Nanobody substitutions against a YCII-related domain-containing protein

The surface this nanobody covers combines a helical stretch, part of a strand and an adjoining loop, and it presents leucine, methionine and valine side chains along with a few charged ones. It belongs to a YCII-related domain-containing protein from Harpellales. All structures and outcomes here come from computation, not from measurements of binding.

Target sequence: MGEKTKKMFIAFIRDYTDSECLSRRMASLKPHLADVKKLMKSKVFHSGSVMLNDEGKLCGSIIYLNADSEQEVREIIEKDMFYKNNVWDKDSIIIQKVAIPRL

Starting nanobody: QVQLQESGGGLEQPGGSLRLSCATSGVDLFLKDMGWYRQAPGKQRELVATFSFDQNTKYADFVEGRFTISRDNAKNTVYLQMNGLRPEDTAVYYCHAKDGFEIGRPGEDYWGQGTQVTVSS

Co-folded model of the target and the binder:
Amino acid sequence: MGEKTKKMFIAFIRDYTDSECLSRRMASLKPHLADVKKLMKSKVFHSGSVMLNDEGKLCGSIIYLNADSEQEVREIIEKDMFYKNNVWDKDSIIIQKVAIPRL
Amino acid sequence: QVQLQESGGGLEQPGGSLRLSCATSGVDLFLKDMGWYRQAPGKQRELVATFSFDQNTKYADFVEGRFTISRDNAKNTVYLQMNGLRPEDTAVYYCHAKDGFEIGRPGEDYWGQGTQVTVSS
């Protein structure tokens, strides 16, 4: 079942900027990616990228999700190990409904 | 520009140990798949070990648990700890990096100059 009436959302999320955040990110990476793989299998996770600052350093995440609502997207983000382990800055999260053109 | 510089090679006896180092610059190790390759005279370069951006490691079958790849992010350095050395491990060892992410251009391979490991027979 699971008829696809889903919408697409982008989540734009910055990492915290303290000197220990990168360590937390690396410690959380394997469980984060394991969860992403589960979301790919259920077709909730569409695609994602790391954000890089002008120096080419990791500073956040951009993810595209198939979901019914912005609230569902927030719930997915809040279950992620990057959120739980304070990699993702909880006050930085921007969620926007989107459409990707076919070119 | 990406630069990789190996060190730590040398002459060793069978059963001995060496630790190879690959000092990196111009690269963010968190965005690269890192690896060690080796090439003996007259043979093709072959994979020894990899450390991918997602922190997974892989080893060639001939390693048989004797070598360990690791990464020190603070020092921008990748290591290959080589234990239980055998004469067939004699080769030039190369550090390798490639993009672990799509970055708007075709991915590139980067190689160091190599460091000689010689295990006496």

Numbering runs sequentially along each chain, not by an antibody scheme. In the starting model, the binder's CDR1 sets F30 against target L22, M26 and L58, and L31 against target L52. In CDR2, D54 rests on target L33, while Q55 lies against target L29 and hydrogen-bonds to the backbone of target M26. CDR3 places F101 on target V50.

Candidate 1 puts D to Q at position 28, F to W at position 53 and N to D at position 56 on the binder, and predicted binding goes up sharply from the start. F53 only grazed target L29, whereas the larger W53 rests against target L33. Position 28 stays in light contact with target G56 and K57, and position 56 loses a faint contact with target K30. Better hydrophobic coverage by the tryptophan is a plausible reason, though the substitutions cannot be separated. All three carry forward.

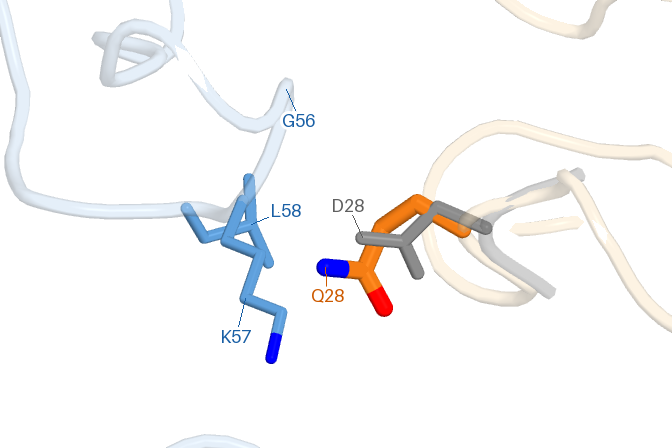
D to Q at position 28 beside target G56, K57 and L58, with the old side chain gray, the new one orange and target residues blue. Dashes in these pictures mark polar contacts in a single prediction; the description keeps to bonds found in a majority of the models.

Candidate 2, with L to N at position 31, D to W at position 54 and F to R at position 101, is predicted to be far less potent than the best design so far. No reliable bound arrangement emerges. Binder L31 and F101 had covered target L52 and V50, nonpolar side chains that probably suit an amide and a charge poorly, though the bulk at 54 could also matter.

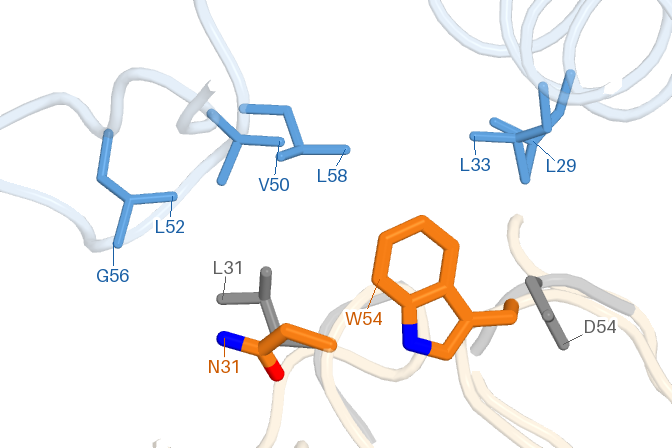
D to W at position 54 and L to N at position 31, laid onto the earlier pose, with target L29, L33, V50 and L52.

For candidate 3, F to Y at position 30 and Q to L at position 55, the predicted change in binding is an increase. Y30 keeps the ring's contacts with target L22, M26 and L58 and adds a hydrogen bond to the L58 backbone. Position 55 gives up hydrogen bonds to target M26 and K30, and the leucine lies against target L29 and K30, where lysine's long hydrocarbon stem can be a nonpolar partner. Both substitutions join the best design so far.

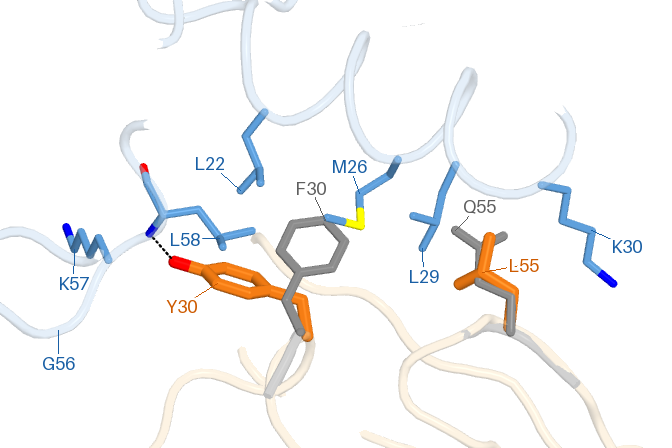
F to Y at position 30 and Q to L at position 55, with target L22, M26, L29, K30 and L58.

Against that design, candidate 4, with Q to N at position 28, L to R at position 31 and F to Y at position 101, is predicted to bind far worse. The old residues met target K57, L52 and V50 respectively, and the new complex is too uncertain to read. Arginine facing a leucine is a reasonable suspect, but it is not tested alone.

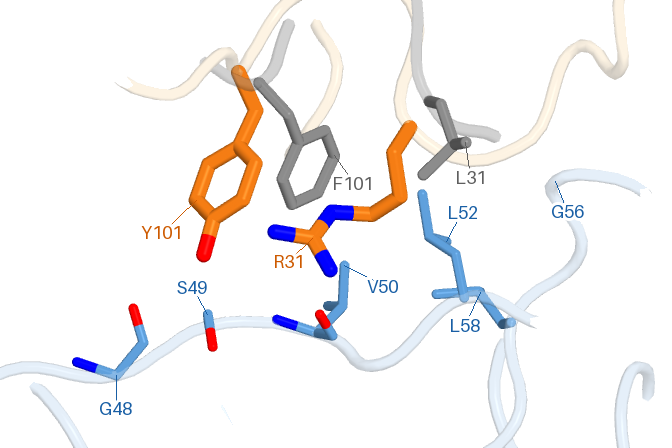
L to R at position 31 and F to Y at position 101, laid onto the earlier pose, near target V50, L52 and L58.

Candidate 5 makes Q to I at position 28, Y to T at position 30 and W to F at position 53, and computed binding falls far below the best design so far. The binder finds no convincing placement. Threonine probably cannot span target L22, M26 and L58 as tyrosine did, and phenylalanine offers target L33 less surface than tryptophan.

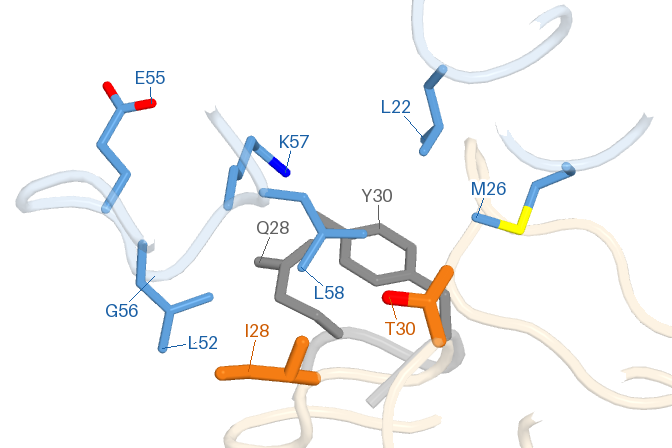
Y to T at position 30 and Q to I at position 28, with target L22, M26, K57 and L58.

In candidate 6, Y to H at position 30, L to I at position 31 and D to V at position 54 are expected to leave the binder much less potent. There are no trustworthy new contacts to compare. Histidine is smaller and more polar than the ring that sat among target L22, M26 and L58, and the two beta-branched residues may also disturb their loops.

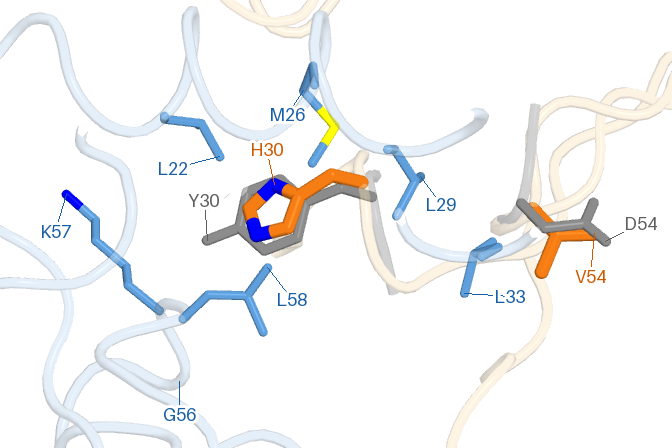
Y to H at position 30 and D to V at position 54, with target L22, M26, L29, L33 and L58.

For candidate 7, Y to S at position 30, L to I at position 31 and W to Y at position 53, the computed change is a large decrease in binding. S30 retains only target M26 and loses the hydrogen bond. I31 contacts target L58 instead of L52, and Y53 leaves target L33 and merely brushes target L29. Thinner hydrophobic coverage in both loops is the likely cost.

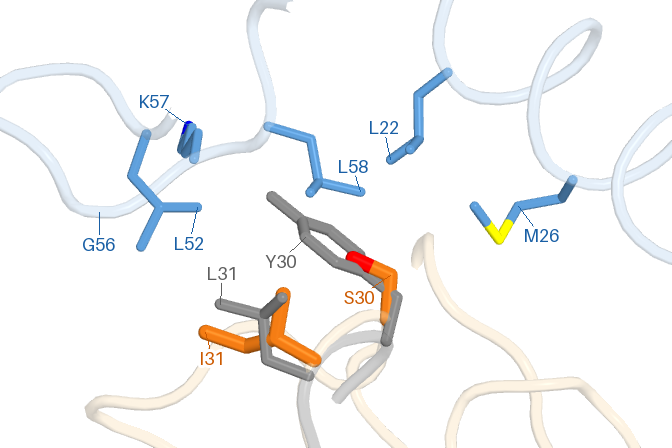
Y to S at position 30 and L to I at position 31, with target L22, M26, L52 and L58.

Versus the best design so far, still candidate 3, candidate 8 with L to Y at position 55 is modelled to bind far worse. Leucine lay against target L29 and K30, while tyrosine meets target M26 and L29. As a lone substitution, it pins the loss on this position. The ring still makes contact, so my inference is that its shape or hydroxyl fits this helical surface less well than a compact aliphatic group.

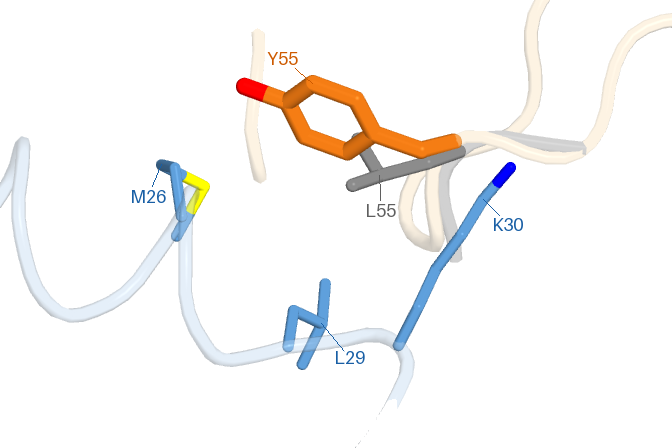
L to Y at position 55, with target M26, L29 and K30.

Candidate 9 makes F to L at position 101, and predicted binding goes down. Leucine hardly reaches target V50, which phenylalanine covered, and binder L31 also loses its contact with target L52. Being hydrophobic is apparently not enough here: the ring's reach may help seat both CDR3 and CDR1 on the strand.

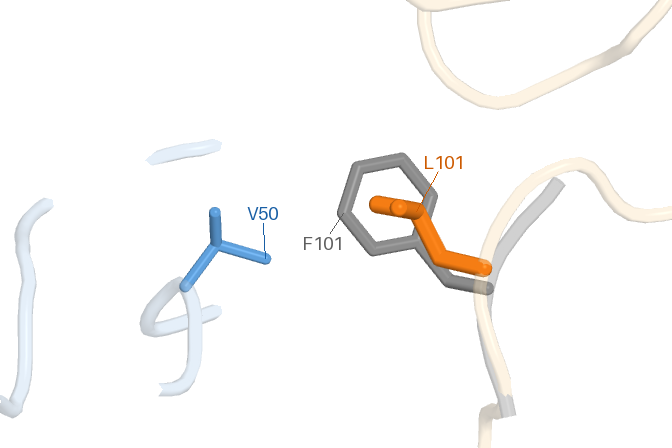
F to L at position 101, with target V50.

In candidate 10, W to I at position 53 and D to V at position 54 are predicted to make the binder far less potent. The model cannot place it with confidence. D54 had only skimmed target L29, K30 and L33, so losing the tryptophan on target L33 is the more obvious explanation, but aspartate could matter to the loop's shape.

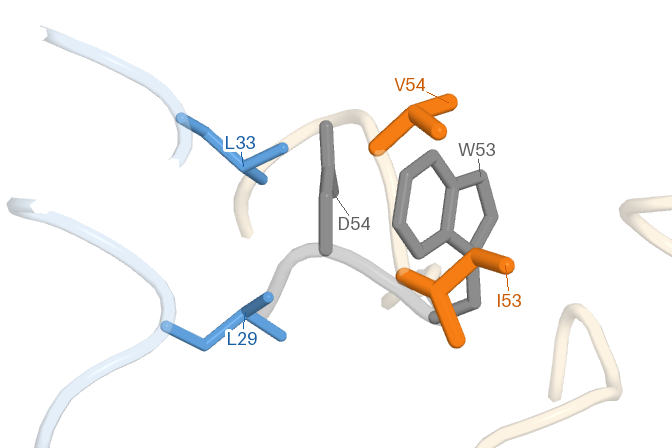
D to V at position 54 and W to I at position 53, laid onto the earlier pose, with target L29 and L33.

For candidate 11, Y to L at position 30, the expected change in binding is a decrease. Leucine still touches target L22, M26 and L58 but lacks the hydrogen bond. Binder Q28 gains contacts with target L22 and L58 and its own hydrogen bond to the L58 backbone, yet does not make up the difference. This suggests the site prefers the broad ring and hydrogen bond that tyrosine supplies together.

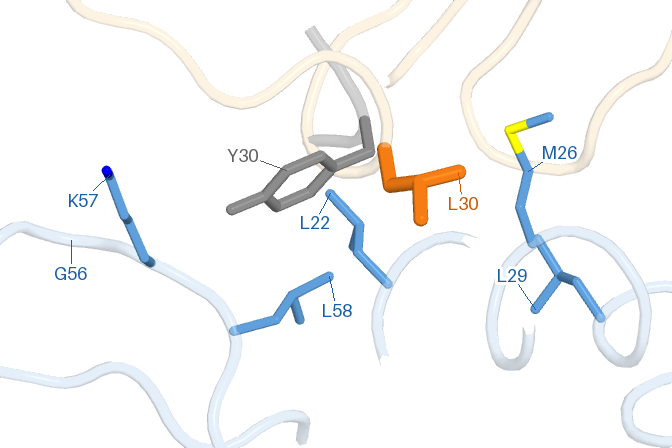
Y to L at position 30, with target L22, M26 and L58.

Compared with the best design so far, candidate 12, with Y to F at position 30 and D to V at position 54, is predicted to bind far worse. No dependable complex results. Phenylalanine lacks the hydroxyl for bonding to target L58, but earlier designs docked with F30, so suspicion also falls on valine. D54's light contacts do not explain a loss this large.

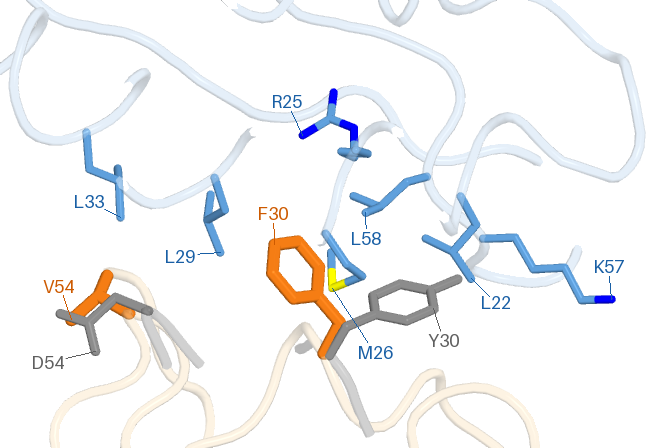
Y to F at position 30 and D to V at position 54, with target L22, M26, L29, L33 and L58.

Candidate 13 combines Y to R at position 30, D to E at position 54 and L to Y at position 55, and modelled binding drops steeply. Its contacts cannot be assigned reliably. Arginine would bring a charge among target L22, M26 and L58, while tyrosine at 55 was already costly alone, so little can be concluded about the glutamate.

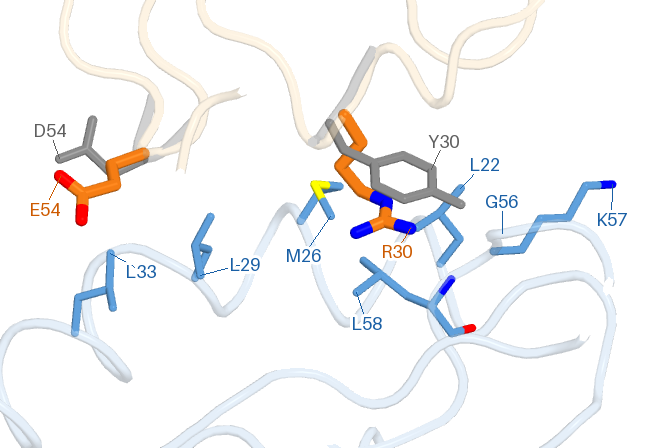
Y to R at position 30 and D to E at position 54, laid onto the earlier pose, with target L22, M26, L29, L33 and L58.

In candidate 14, Y to R at position 30, L to Y at position 55 and F to V at position 101 are expected to render the binder far less potent. Its position on the target is again uncertain. A contact residue changes in every CDR, and valine is even shorter than the leucine that struggled to reach target V50. Candidate 3 remains the best design so far.

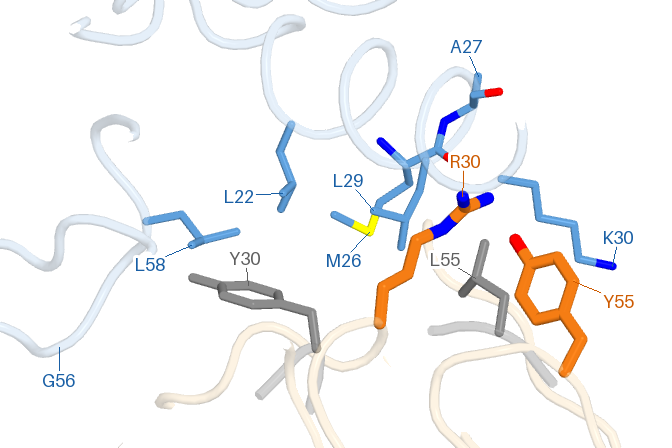
Y to R at position 30 and L to Y at position 55, with target L22, M26, L29, K30 and L58.

For candidate 15, S to G at position 52 and G to A at position 100, the computed change in binding is an increase. Neither position holds a consistent target contact before or after, so contacts do not explain it. They adjoin binder W53 and F101, and altered backbone freedom might help position those rings. Both substitutions carry forward.

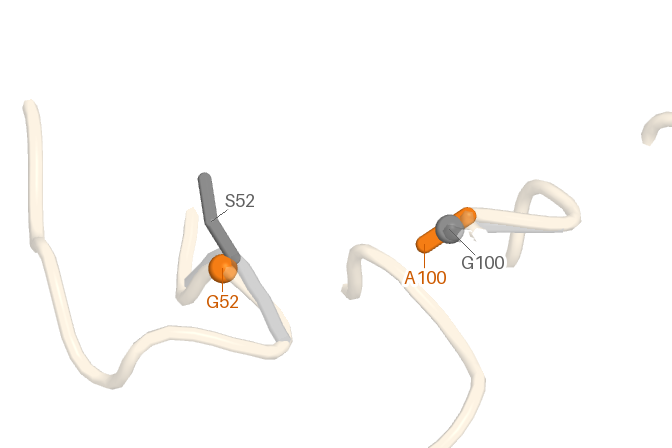
S to G at position 52 and G to A at position 100, with no target residue close enough to draw.

Versus that design, candidate 16, with L to V at position 29 of the binder, is predicted to bind better. Neither side chain engages the target steadily, but binder L31 now reaches target L58 as well as L52. The smaller residue may let CDR1 settle differently against the target loop. This becomes the best design so far.

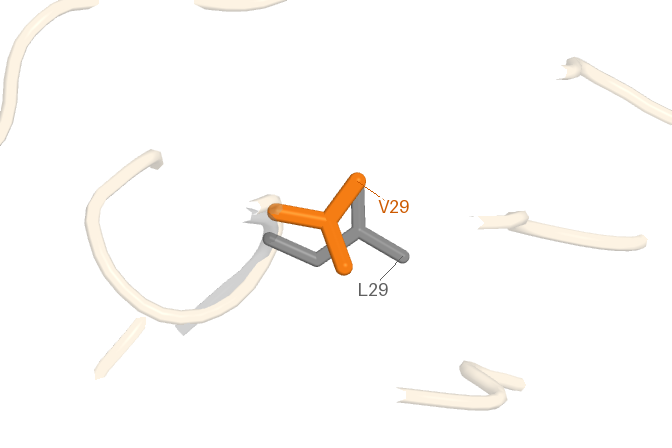
L to V at binder position 29, with no target residue near enough to show.

Candidate 17 makes Q to L at position 28, L to F at position 55 and F to Y at position 101, and predicted binding goes down sharply. The binder shifts on the target. L28 loses target K57, and F55 keeps only target L29 where leucine had covered M26, L29 and K30. Y101 still meets target V50, but binder Y30 loses its hydrogen bond and binder L31 leaves target L52. This fits the earlier trouble with a ring at 55, without isolating it.

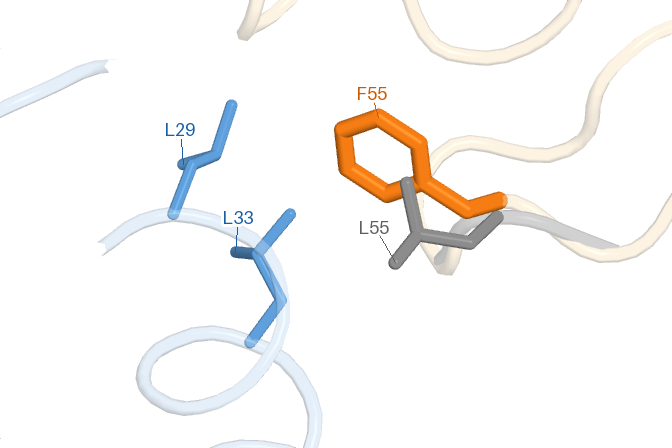
L to F at position 55, with the old binder laid onto the new pose beside target L29 and L33.

The best design overall is candidate 16, which also inherits the substitutions of candidates 1, 3 and 15. It is predicted to bind far better than the start, with a confidently modelled interface.

Final sequence: QVQLQESGGGLEQPGGSLRLSCATSGVQVYLKDMGWYRQAPGKQRELVATFGWDLDTKYADFVEGRFTISRDNAKNTVYLQMNGLRPEDTAVYYCHAKDAFEIGRPGEDYWGQGTQVTVSS

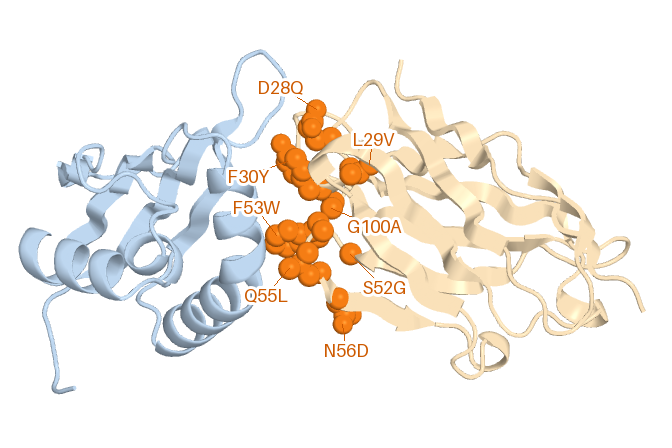
The whole final complex, with the target pale blue, the binder pale orange and side chains that differ from the start as orange spheres.

The predictions favor closely fitted hydrophobic contact from all three CDRs. In CDR1, that means tyrosine at 30, covering target L22, M26 and L58 and hydrogen-bonding to the L58 backbone, with leucine at 31 on target L52 and L58 and glutamine at 28 alongside target K57. In CDR2, they favor tryptophan at 53 on target L33 and leucine at 55 across target M26, L29 and K30. In CDR3, they favor phenylalanine at 101 on target V50. Beside these contacts, they prefer binder V29 and the pairing of G52 with A100.

The clearest things to avoid are tyrosine at 55 and leucine in place of the rings at 30 or 101. Polar or charged residues at 31, small or charged ones at 30 or 101, smaller residues at 53 and replacements for D54 also accompany much weaker predicted binding, but that evidence comes only from combined substitutions.